The target is a bacterial helix-turn-helix domain protein, or possibly one domain of it. Its site spans helices, loops and a little strand, and mixes charged side chains with hydrophobic ones.

The target sequence: MAGIRAARLDRSPRLQRVLELLSDGRWYSTLDIVIGAGVCAVNSCIAELRANGIPVVCRRVGRERFEYRIGSSDGRA

The starting binder, an antibody Fv: VH: QVQLQESGPGLVKPSETLSLTCTVSGFSVKYNTLHWVRQAPGKGLEWLGVIAENLLTLYNTPFTSRLTISVDTSKNQFSLKLSSVTAADTAVYYCARLHHLALDHWGQGTLVTVSS VL: EIVLTQSPDFQSVTPKEKVTITCRASQSVSESFHWYQQKPDQSPKLLIKHASVLQSGIPSRFSGSGSGTDFTLTINSLEAEDAATYYCQQSDDYPRTFGQGTKLEIK

A model of the two together, with the target as the first chain:
Amino acid sequence: MAGIRAARLDRSPRLQRVLELLSDGRWYSTLDIVIGAGVCAVNSCIAELRANGIPVVCRRVGRERFEYRIGSSDGRA
Amino acid sequence: QVQLQESGPGLVKPSETLSLTCTVSGFSVKYNTLHWVRQAPGKGLEWLGVIAENLLTLYNTPFTSRLTISVDTSKNQFSLKLSSVTAADTAVYYCARLHHLALDHWGQGTLVTVSS
Amino acid sequence: EIVLTQSPDFQSVTPKEKVTITCRASQSVSESFHWYQQKPDQSPKLLIKHASVLQSGIPSRFSGSGSGTDFTLTINSLEAEDAATYYCQQSDDYPRTFGQGTKLEIK
């Protein structure tokens, strides 16, 4: 049950775990994030990271498969 | 500084339960994901399963009915139990830490022999 | 489940020569692919992660390449200490799977 407001990154261990996992800039599937960061609601975690200014990008690599990474500071149009 | 050490009985009788612990230092089991892998003598590596820090577990298909992976945060230990063992379960058992999709640190392994 | 097939199973090699080991995946694993080295009576050691990134502390004579289904581990100038069994591993899906191993021996 995700909250209406994003949790603050500096006070959220789960968001910090997802951020640390993604910190190498590589693509991670939804299941990799669930297992690698120990979180259940990946979409909520990604949305909250974005609300904290983290440029998480998403790509579709299959019909039901999505992957996530941290985008570069040069931005994405 | 990151270290993992498997321990448990070296000999287990058929039909009984194999029980192992992985004691870790340099990181907390509370905040890390751990995999178990085994290697039968003279054979290759076989992935057994994983436990994530939120206690989610995933087991390789042949082991889903027999394998339990767990964690004890007070002892900073992971555990593995494999029930109803046979000679085919004789192997060196490893615990290994997941870091960015790769298994970056492995324990030294412990041999478990299943024999009457 | 994703099957990884290594080639060759065994190779007897001369020091200072270039060694190439290949691994083929039964479906694309992108770059979610790793190499491990296991010396006799030792645990596996992470050698190369993400197809081509050398793990900290690993000599630069080791390199990896590939993406998708075909991957290569190269040792540019073999040293005696490189006698070991090498395993590829995919991390694209669960269950995680390993190749069958490639054993290198020194002539």

Binder residues are marked VH or VL, unmarked residues are the target's, and numbering is sequential along each chain. Every structure here is computed, as is every verdict on binding drawn from it; nothing is measured.

If VL aspartate 92 were changed to glycine, would binding suffer?

Prediction: No, it would hold steady. In CDR-L3, VL Asp92 forms a salt bridge with Arg65 but sits near the like charge of Glu67. Glycine sheds both interactions and keeps the backbone hydrogen bond to Arg65, so lost attraction and relieved repulsion may cancel. The start remains the running best.

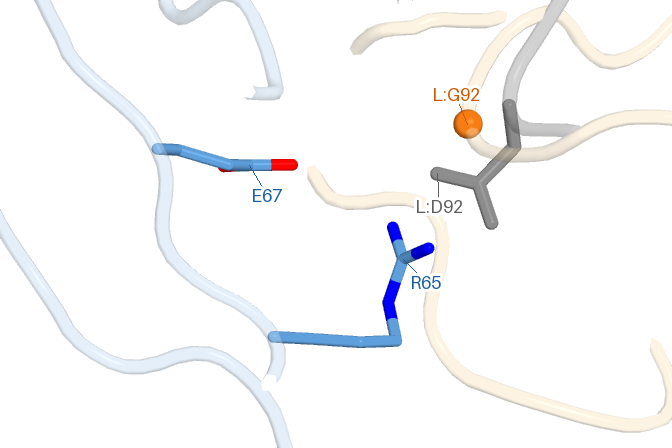
VL aspartate 92 to glycine beside Arg65 and Glu67, with the old side chain gray, the new orange and target residues blue. Here and below, any dashes link polar atoms that lie close in one sampled model; the text follows the consensus of the predictions, so the two can differ.

What do VH leucine 56 to phenylalanine, VH histidine 100 to phenylalanine and VL histidine 50 to tyrosine do to the strength of the complex?

Prediction: They weaken it, and are dropped. VH His100 in CDR-H3 hydrogen-bonds to Asp24, Tyr28 and the Leu21 backbone, which a phenylalanine side chain cannot do. VL His50 rests against Arg26, while VH Leu56 grazes Val34 and Ile35. The variant cannot be placed reliably, and no single edit can be blamed.

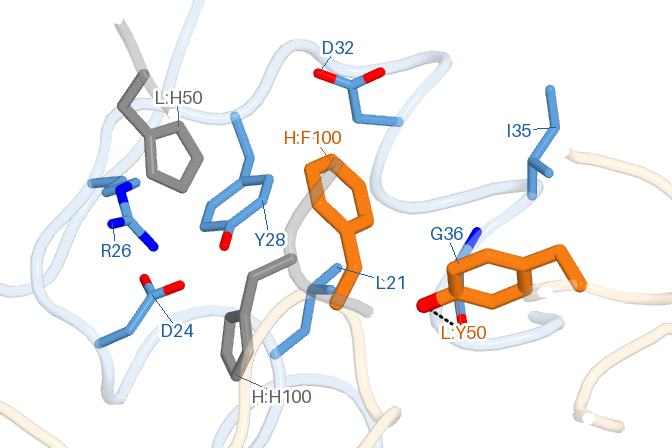
VH histidine 100 to phenylalanine and VL histidine 50 to tyrosine, with Leu21, Asp24, Arg26 and Tyr28.

Where does VH tyrosine 31 to aspartate stand relative to the running best?

Prediction: Ahead, and the edit is carried forward. Neither side chain at this CDR-H1 position holds a steady contact with the target. Elsewhere VH Leu58 settles against the target's Leu31, but the contacts do not clearly explain the gain.

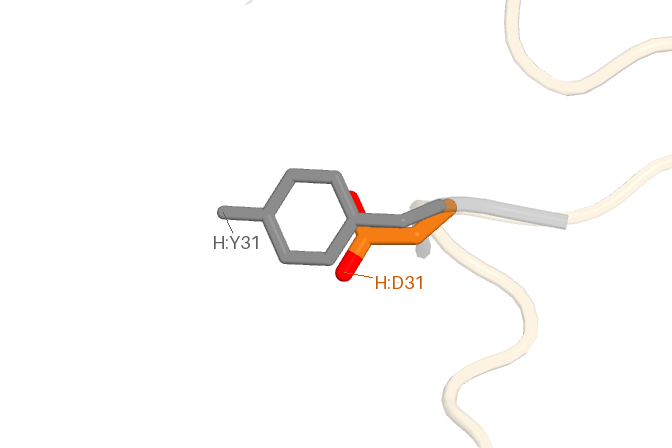
VH tyrosine 31 to aspartate, with no target residue near enough to draw.

Is the binder improved by VL serine 30 to glutamate?

Prediction: It appears not; binding is about the same. Serine in CDR-L1 only brushes Arg59, whereas glutamate forms a salt bridge with it. The new charge also approaches Glu67, and VH His100 loses a hydrogen bond to the Glu20 backbone, which may offset the benefit. Serine stays.

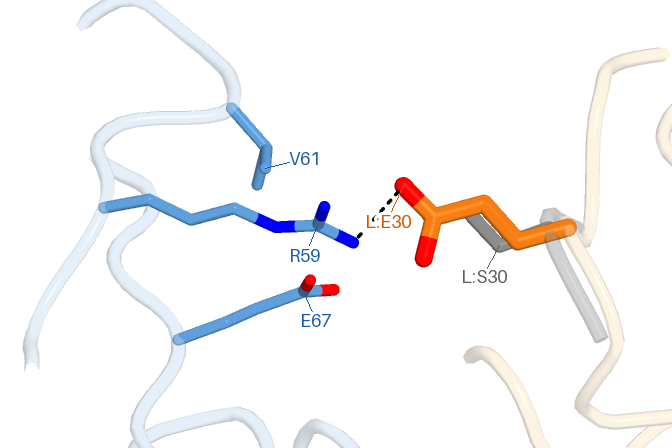
VL serine 30 to glutamate, with Arg59, Val61 and Glu67.

Would one anticipate weaker binding from VH leucine 58 to isoleucine, VL serine 30 to glycine and VL tyrosine 94 to tryptophan?

Prediction: Yes, far weaker, so none is kept. VH Leu58 and VL Tyr94 both lie against the target's Leu31 and Ile35, while VL Ser30 skims Arg59. Different branching or a larger ring may fit that hydrophobic patch poorly, but this step yields no dependable pose and does not separate the edits.

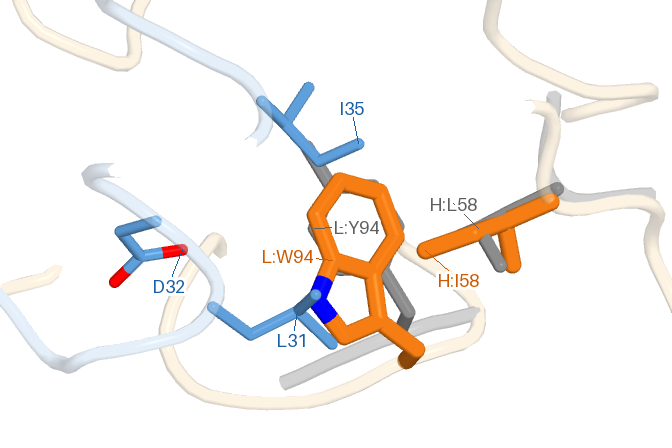
VL tyrosine 94 to tryptophan and VH leucine 58 to isoleucine, with the target's Leu31, Asp32 and Ile35.

With VH alanine 52 to glycine, VH glutamate 53 to serine and VH histidine 100 to arginine, does the variant bind less well?

Prediction: No, about as well. The smaller CDR-H2 residues loosen contact with Ile35 and give up a salt bridge to Arg17. VH Arg100, however, keeps the hydrogen bonds to the Glu20 and Leu21 backbone and pairs its charge with Glu20 and Asp24. Gains plausibly balance losses, and the running best is unchanged.

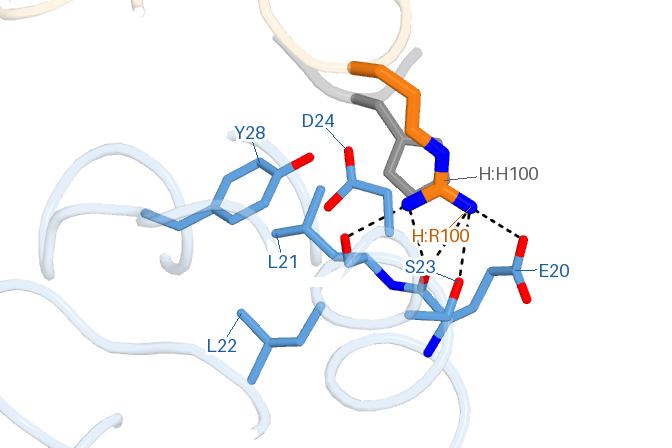
VH histidine 100 to arginine, with Glu20, Leu21, Ser23, Asp24 and Tyr28.

If VL serine 32 were changed to lysine, would binding suffer?

Prediction: No, it would improve greatly, and lysine is carried forward. Serine at this CDR-L1 position makes no lasting contact. The longer, positive lysine forms salt bridges with the target's Asp32 and Glu67 and hydrogen-bonds to the Trp27 backbone. Reaching both acids apparently outweighs the nearby positive Arg65 and the loss of the bridge from VL Arg96 to Asp32.

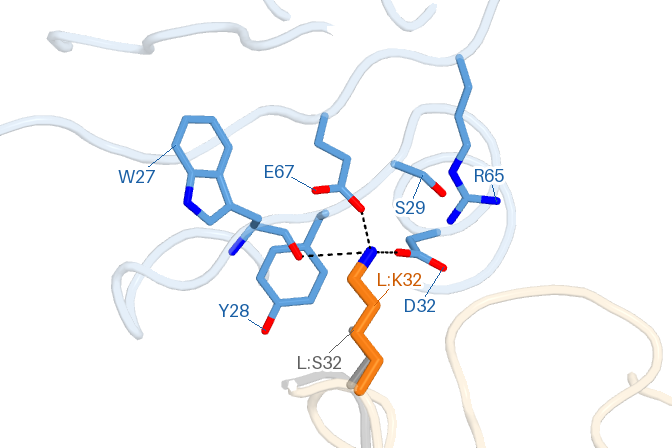
VL serine 32 to lysine, with the target's Trp27, Asp32, Arg65 and Glu67.

What do VH threonine 33 to leucine, VH histidine 100 to leucine and VL tyrosine 94 to isoleucine do to the complex?

Prediction: They weaken it greatly, and are set aside. All three new side chains still touch the target, but the leucines cannot replace the hydrogen bonds from VH Thr33 to the Ile35 backbone or from VH His100 to Glu20, Leu21, Asp24 and Tyr28. VH Val50 and VH Ala52 also leave Ile35. Losing polar anchors is a likely cause, though no edit is isolated.

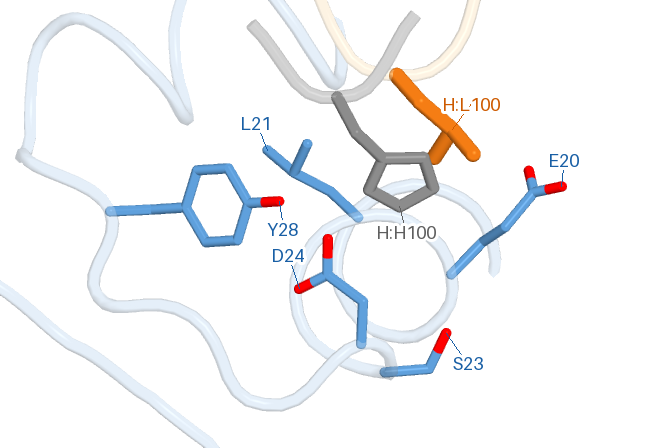
VH histidine 100 to leucine, with Glu20, Leu21, Asp24 and Tyr28.

Where does VH leucine 56 to asparagine stand against the running best?

Prediction: Level with it, so leucine stays. This CDR-H2 leucine leans on Ile35, while asparagine only grazes Val34, Val39 and Cys40. VH Glu53 loses its bridge to Arg17, but it and VH Asn54 gain hydrogen bonds to the Gly38 backbone, perhaps compensating.

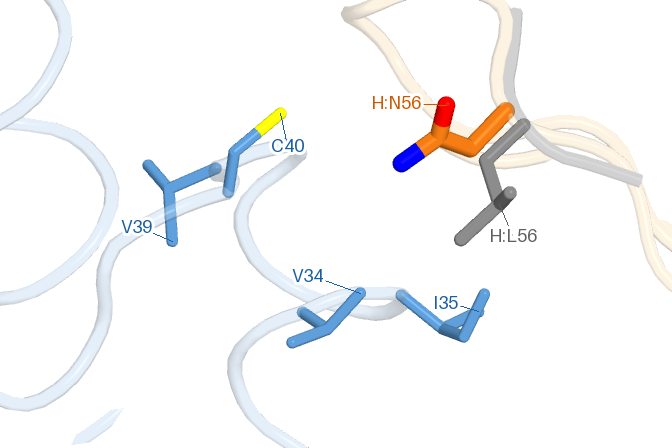
VH leucine 56 to asparagine, with Val34, Ile35, Val39 and Cys40.

Is the binder improved by VH valine 50 to proline?

Prediction: It appears not; binding worsens sharply. Proline still meets Ile35, as valine does, but the pose shifts and neighbouring CDR-H2 residues lose contacts with Ile35, Arg17 and Gly38. Proline restricts the backbone and lacks an amide hydrogen, so it may distort the loop that follows. Valine is retained.

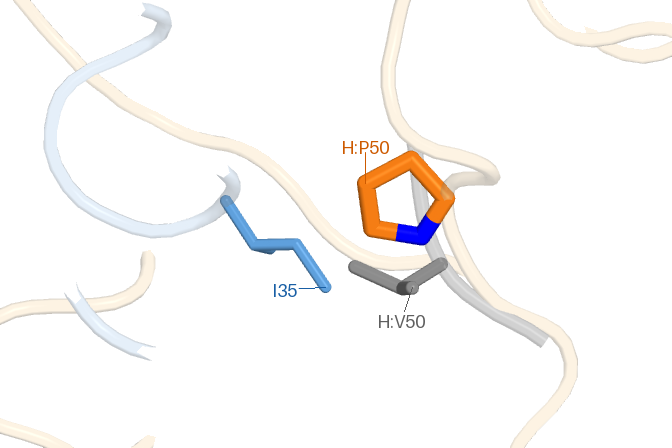
VH valine 50 to proline, with Ile35.

Would one anticipate weaker binding from VH threonine 33 to phenylalanine?

Prediction: Yes, far weaker, and the edit is dropped. Threonine in CDR-H1 hydrogen-bonds to the Ile35 backbone. Phenylalanine instead lies against Gly38, which VH Asn54 no longer contacts. A bulky ring with no hydroxyl seems ill suited to a position so close to the target's main chain.

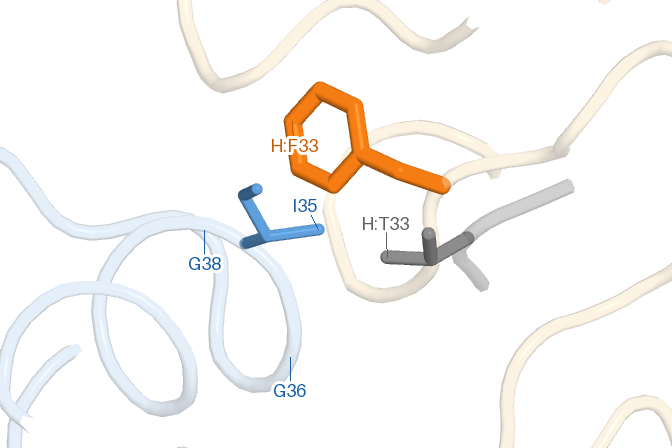
VH threonine 33 to phenylalanine, with Ile35, Gly36 and Gly38.

Does the VH glutamate 53 to tyrosine variant bind less well than the running best?

Prediction: No, just as well. The salt bridge to Arg17 gives way to a ring resting against the same arginine. Aromatic rings are common partners for arginine, and this position seems not to need a charge. The running best stands.

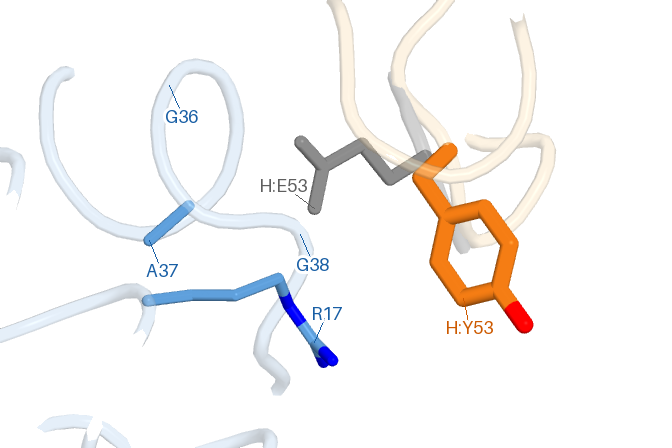
VH glutamate 53 to tyrosine, with Arg17, Ala37 and Gly38.

If the edits VH glutamate 53 to alanine, VH leucine 98 to glutamate and VL serine 91 to alanine were made, would binding suffer?

Prediction: No, it would improve, and all three are carried forward. VH Ala53 sits against Arg17, whose salt bridge passes to VH Asp31. VH Glu98 and VL Ala91 only brush Gly36 and Asp32 respectively, much like their predecessors. VH Thr33 gains a hydrogen bond to the Gly36 backbone and VH His99 one to Glu20, while VH His100 loses those to Asp24 and Tyr28. The benefit may lie in this rearrangement, and cannot be assigned to one edit.

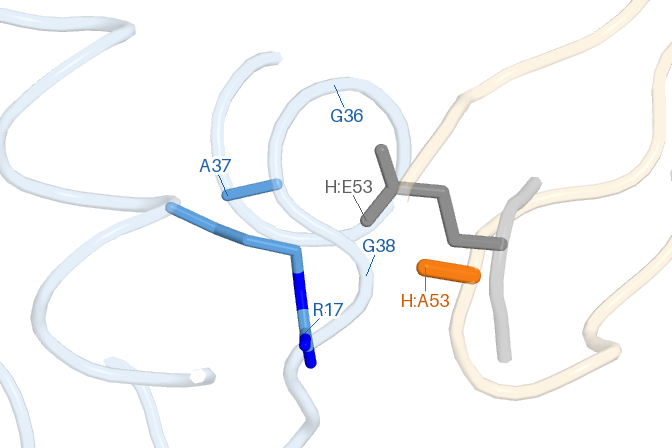
VH glutamate 53 to alanine, with Arg17, Gly36, Ala37 and Gly38.

What does VH glutamate 98 to glutamine do to the strength of the complex?

Prediction: Nothing notable, so glutamate stays. Both side chains make only glancing contact with Gly36 from CDR-H3. Because glutamine has a similar shape without the charge, that charge probably contributes little.

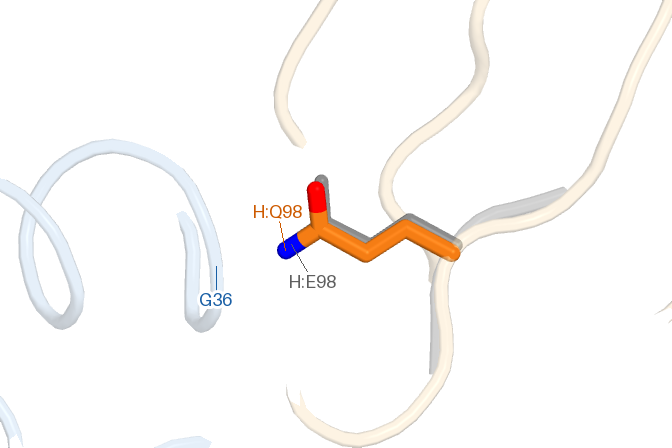
VH glutamate 98 to glutamine, with Gly36.

Where do VH aspartate 31 to glutamate, VH alanine 53 to asparagine and VH leucine 101 to histidine leave the binder relative to the running best?

Prediction: Far behind, and none is kept. Two edits alter the partners of Arg17, and the third puts a polar ring where VH Leu101 in CDR-H3 nestles against Tyr28 and Asp32. Either disturbance could matter, but without a trustworthy pose the cause stays open.

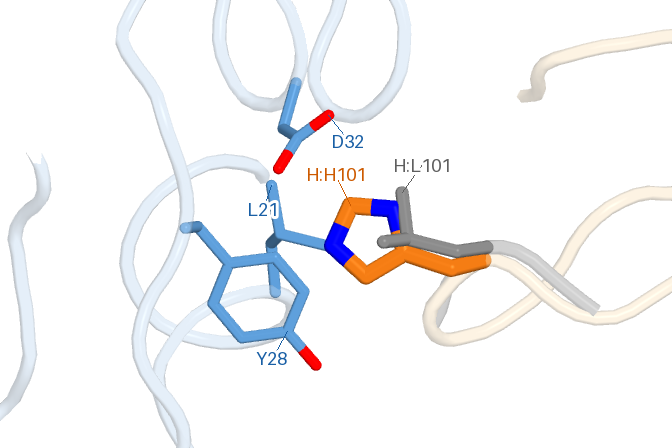
VH leucine 101 to histidine, laid onto the earlier design's pose, with Leu21, Tyr28 and Asp32.

Would one anticipate weaker binding from VH threonine 33 to aspartate?

Prediction: Yes, far weaker, so threonine stays. It touches Ile35 and hydrogen-bonds to the backbone of Ile35 and Gly36, whereas the variant cannot be positioned with confidence. Charged aspartate lacks both the hydroxyl donor and the methyl group. Together with leucine and phenylalanine, it suggests that this spot needs a small, neutral hydrogen-bond donor.

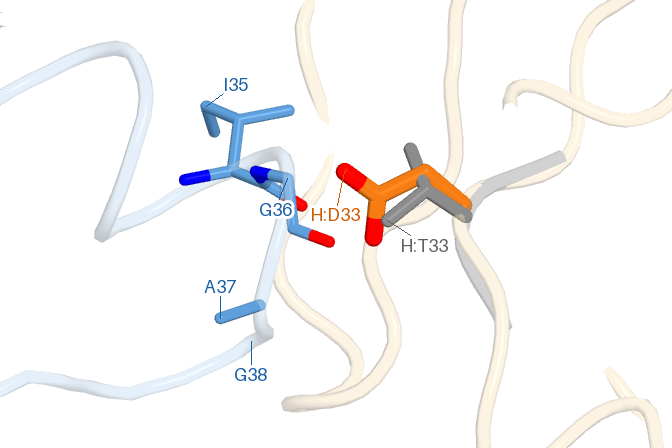
VH threonine 33 to aspartate, laid onto the earlier design's pose, with Ile35, Gly36, Ala37 and Gly38.

The overall best comes from step 13 and is predicted to bind far better than the start, with a confidently modelled interface. It carries VH tyrosine 31 to aspartate, VH glutamate 53 to alanine, VH leucine 98 to glutamate, VL serine 32 to lysine and VL serine 91 to alanine.

Its sequence: VH: QVQLQESGPGLVKPSETLSLTCTVSGFSVKDNTLHWVRQAPGKGLEWLGVIAANLLTLYNTPFTSRLTISVDTSKNQFSLKLSSVTAADTAVYYCAREHHLALDHWGQGTLVTVSS VL: EIVLTQSPDFQSVTPKEKVTITCRASQSVSEKFHWYQQKPDQSPKLLIKHASVLQSGIPSRFSGSGSGTDFTLTINSLEAEDAATYYCQQADDYPRTFGQGTKLEIK

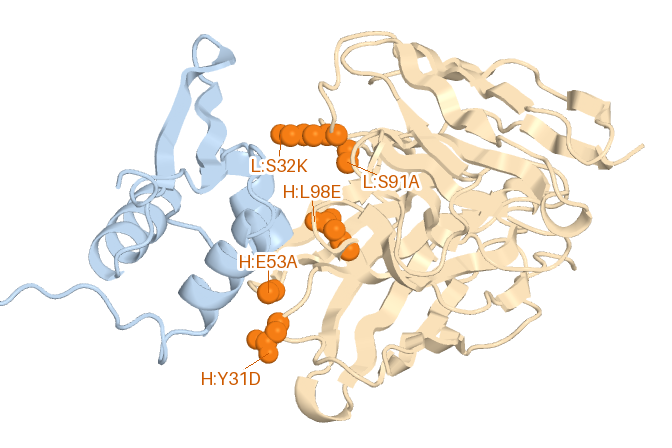
The whole final complex, with the target pale blue, the binder pale orange and side chains that differ from the start as orange spheres.

What, then, does this target want from a binder? The predictions favor hydrophobic cover for Ile35 from VH Val50, VH Ala52, VH Leu58 and VL Tyr94, with a small hydrogen-bond donor, VH Thr33, holding the adjacent backbone. They favor a long positive side chain at VL 32 to reach the target's Asp32 and Glu67, and aspartate at VH 31, which ends up paired with Arg17. At VH 100 they lean toward a hydrogen-bonding residue such as histidine or arginine, with VH Leu101 against Tyr28, though those positions change only in combined edits.

VH 53, VH 56, VH 98, VL 30 and VL 92 each tolerate a substitution, and a salt bridge made beside a like charge at the last two brings no predicted gain. The predictions disfavor proline at VH 50 and bulk or negative charge at VH 33, and they warn against trading hydrogen-bonding anchors for purely hydrophobic contact.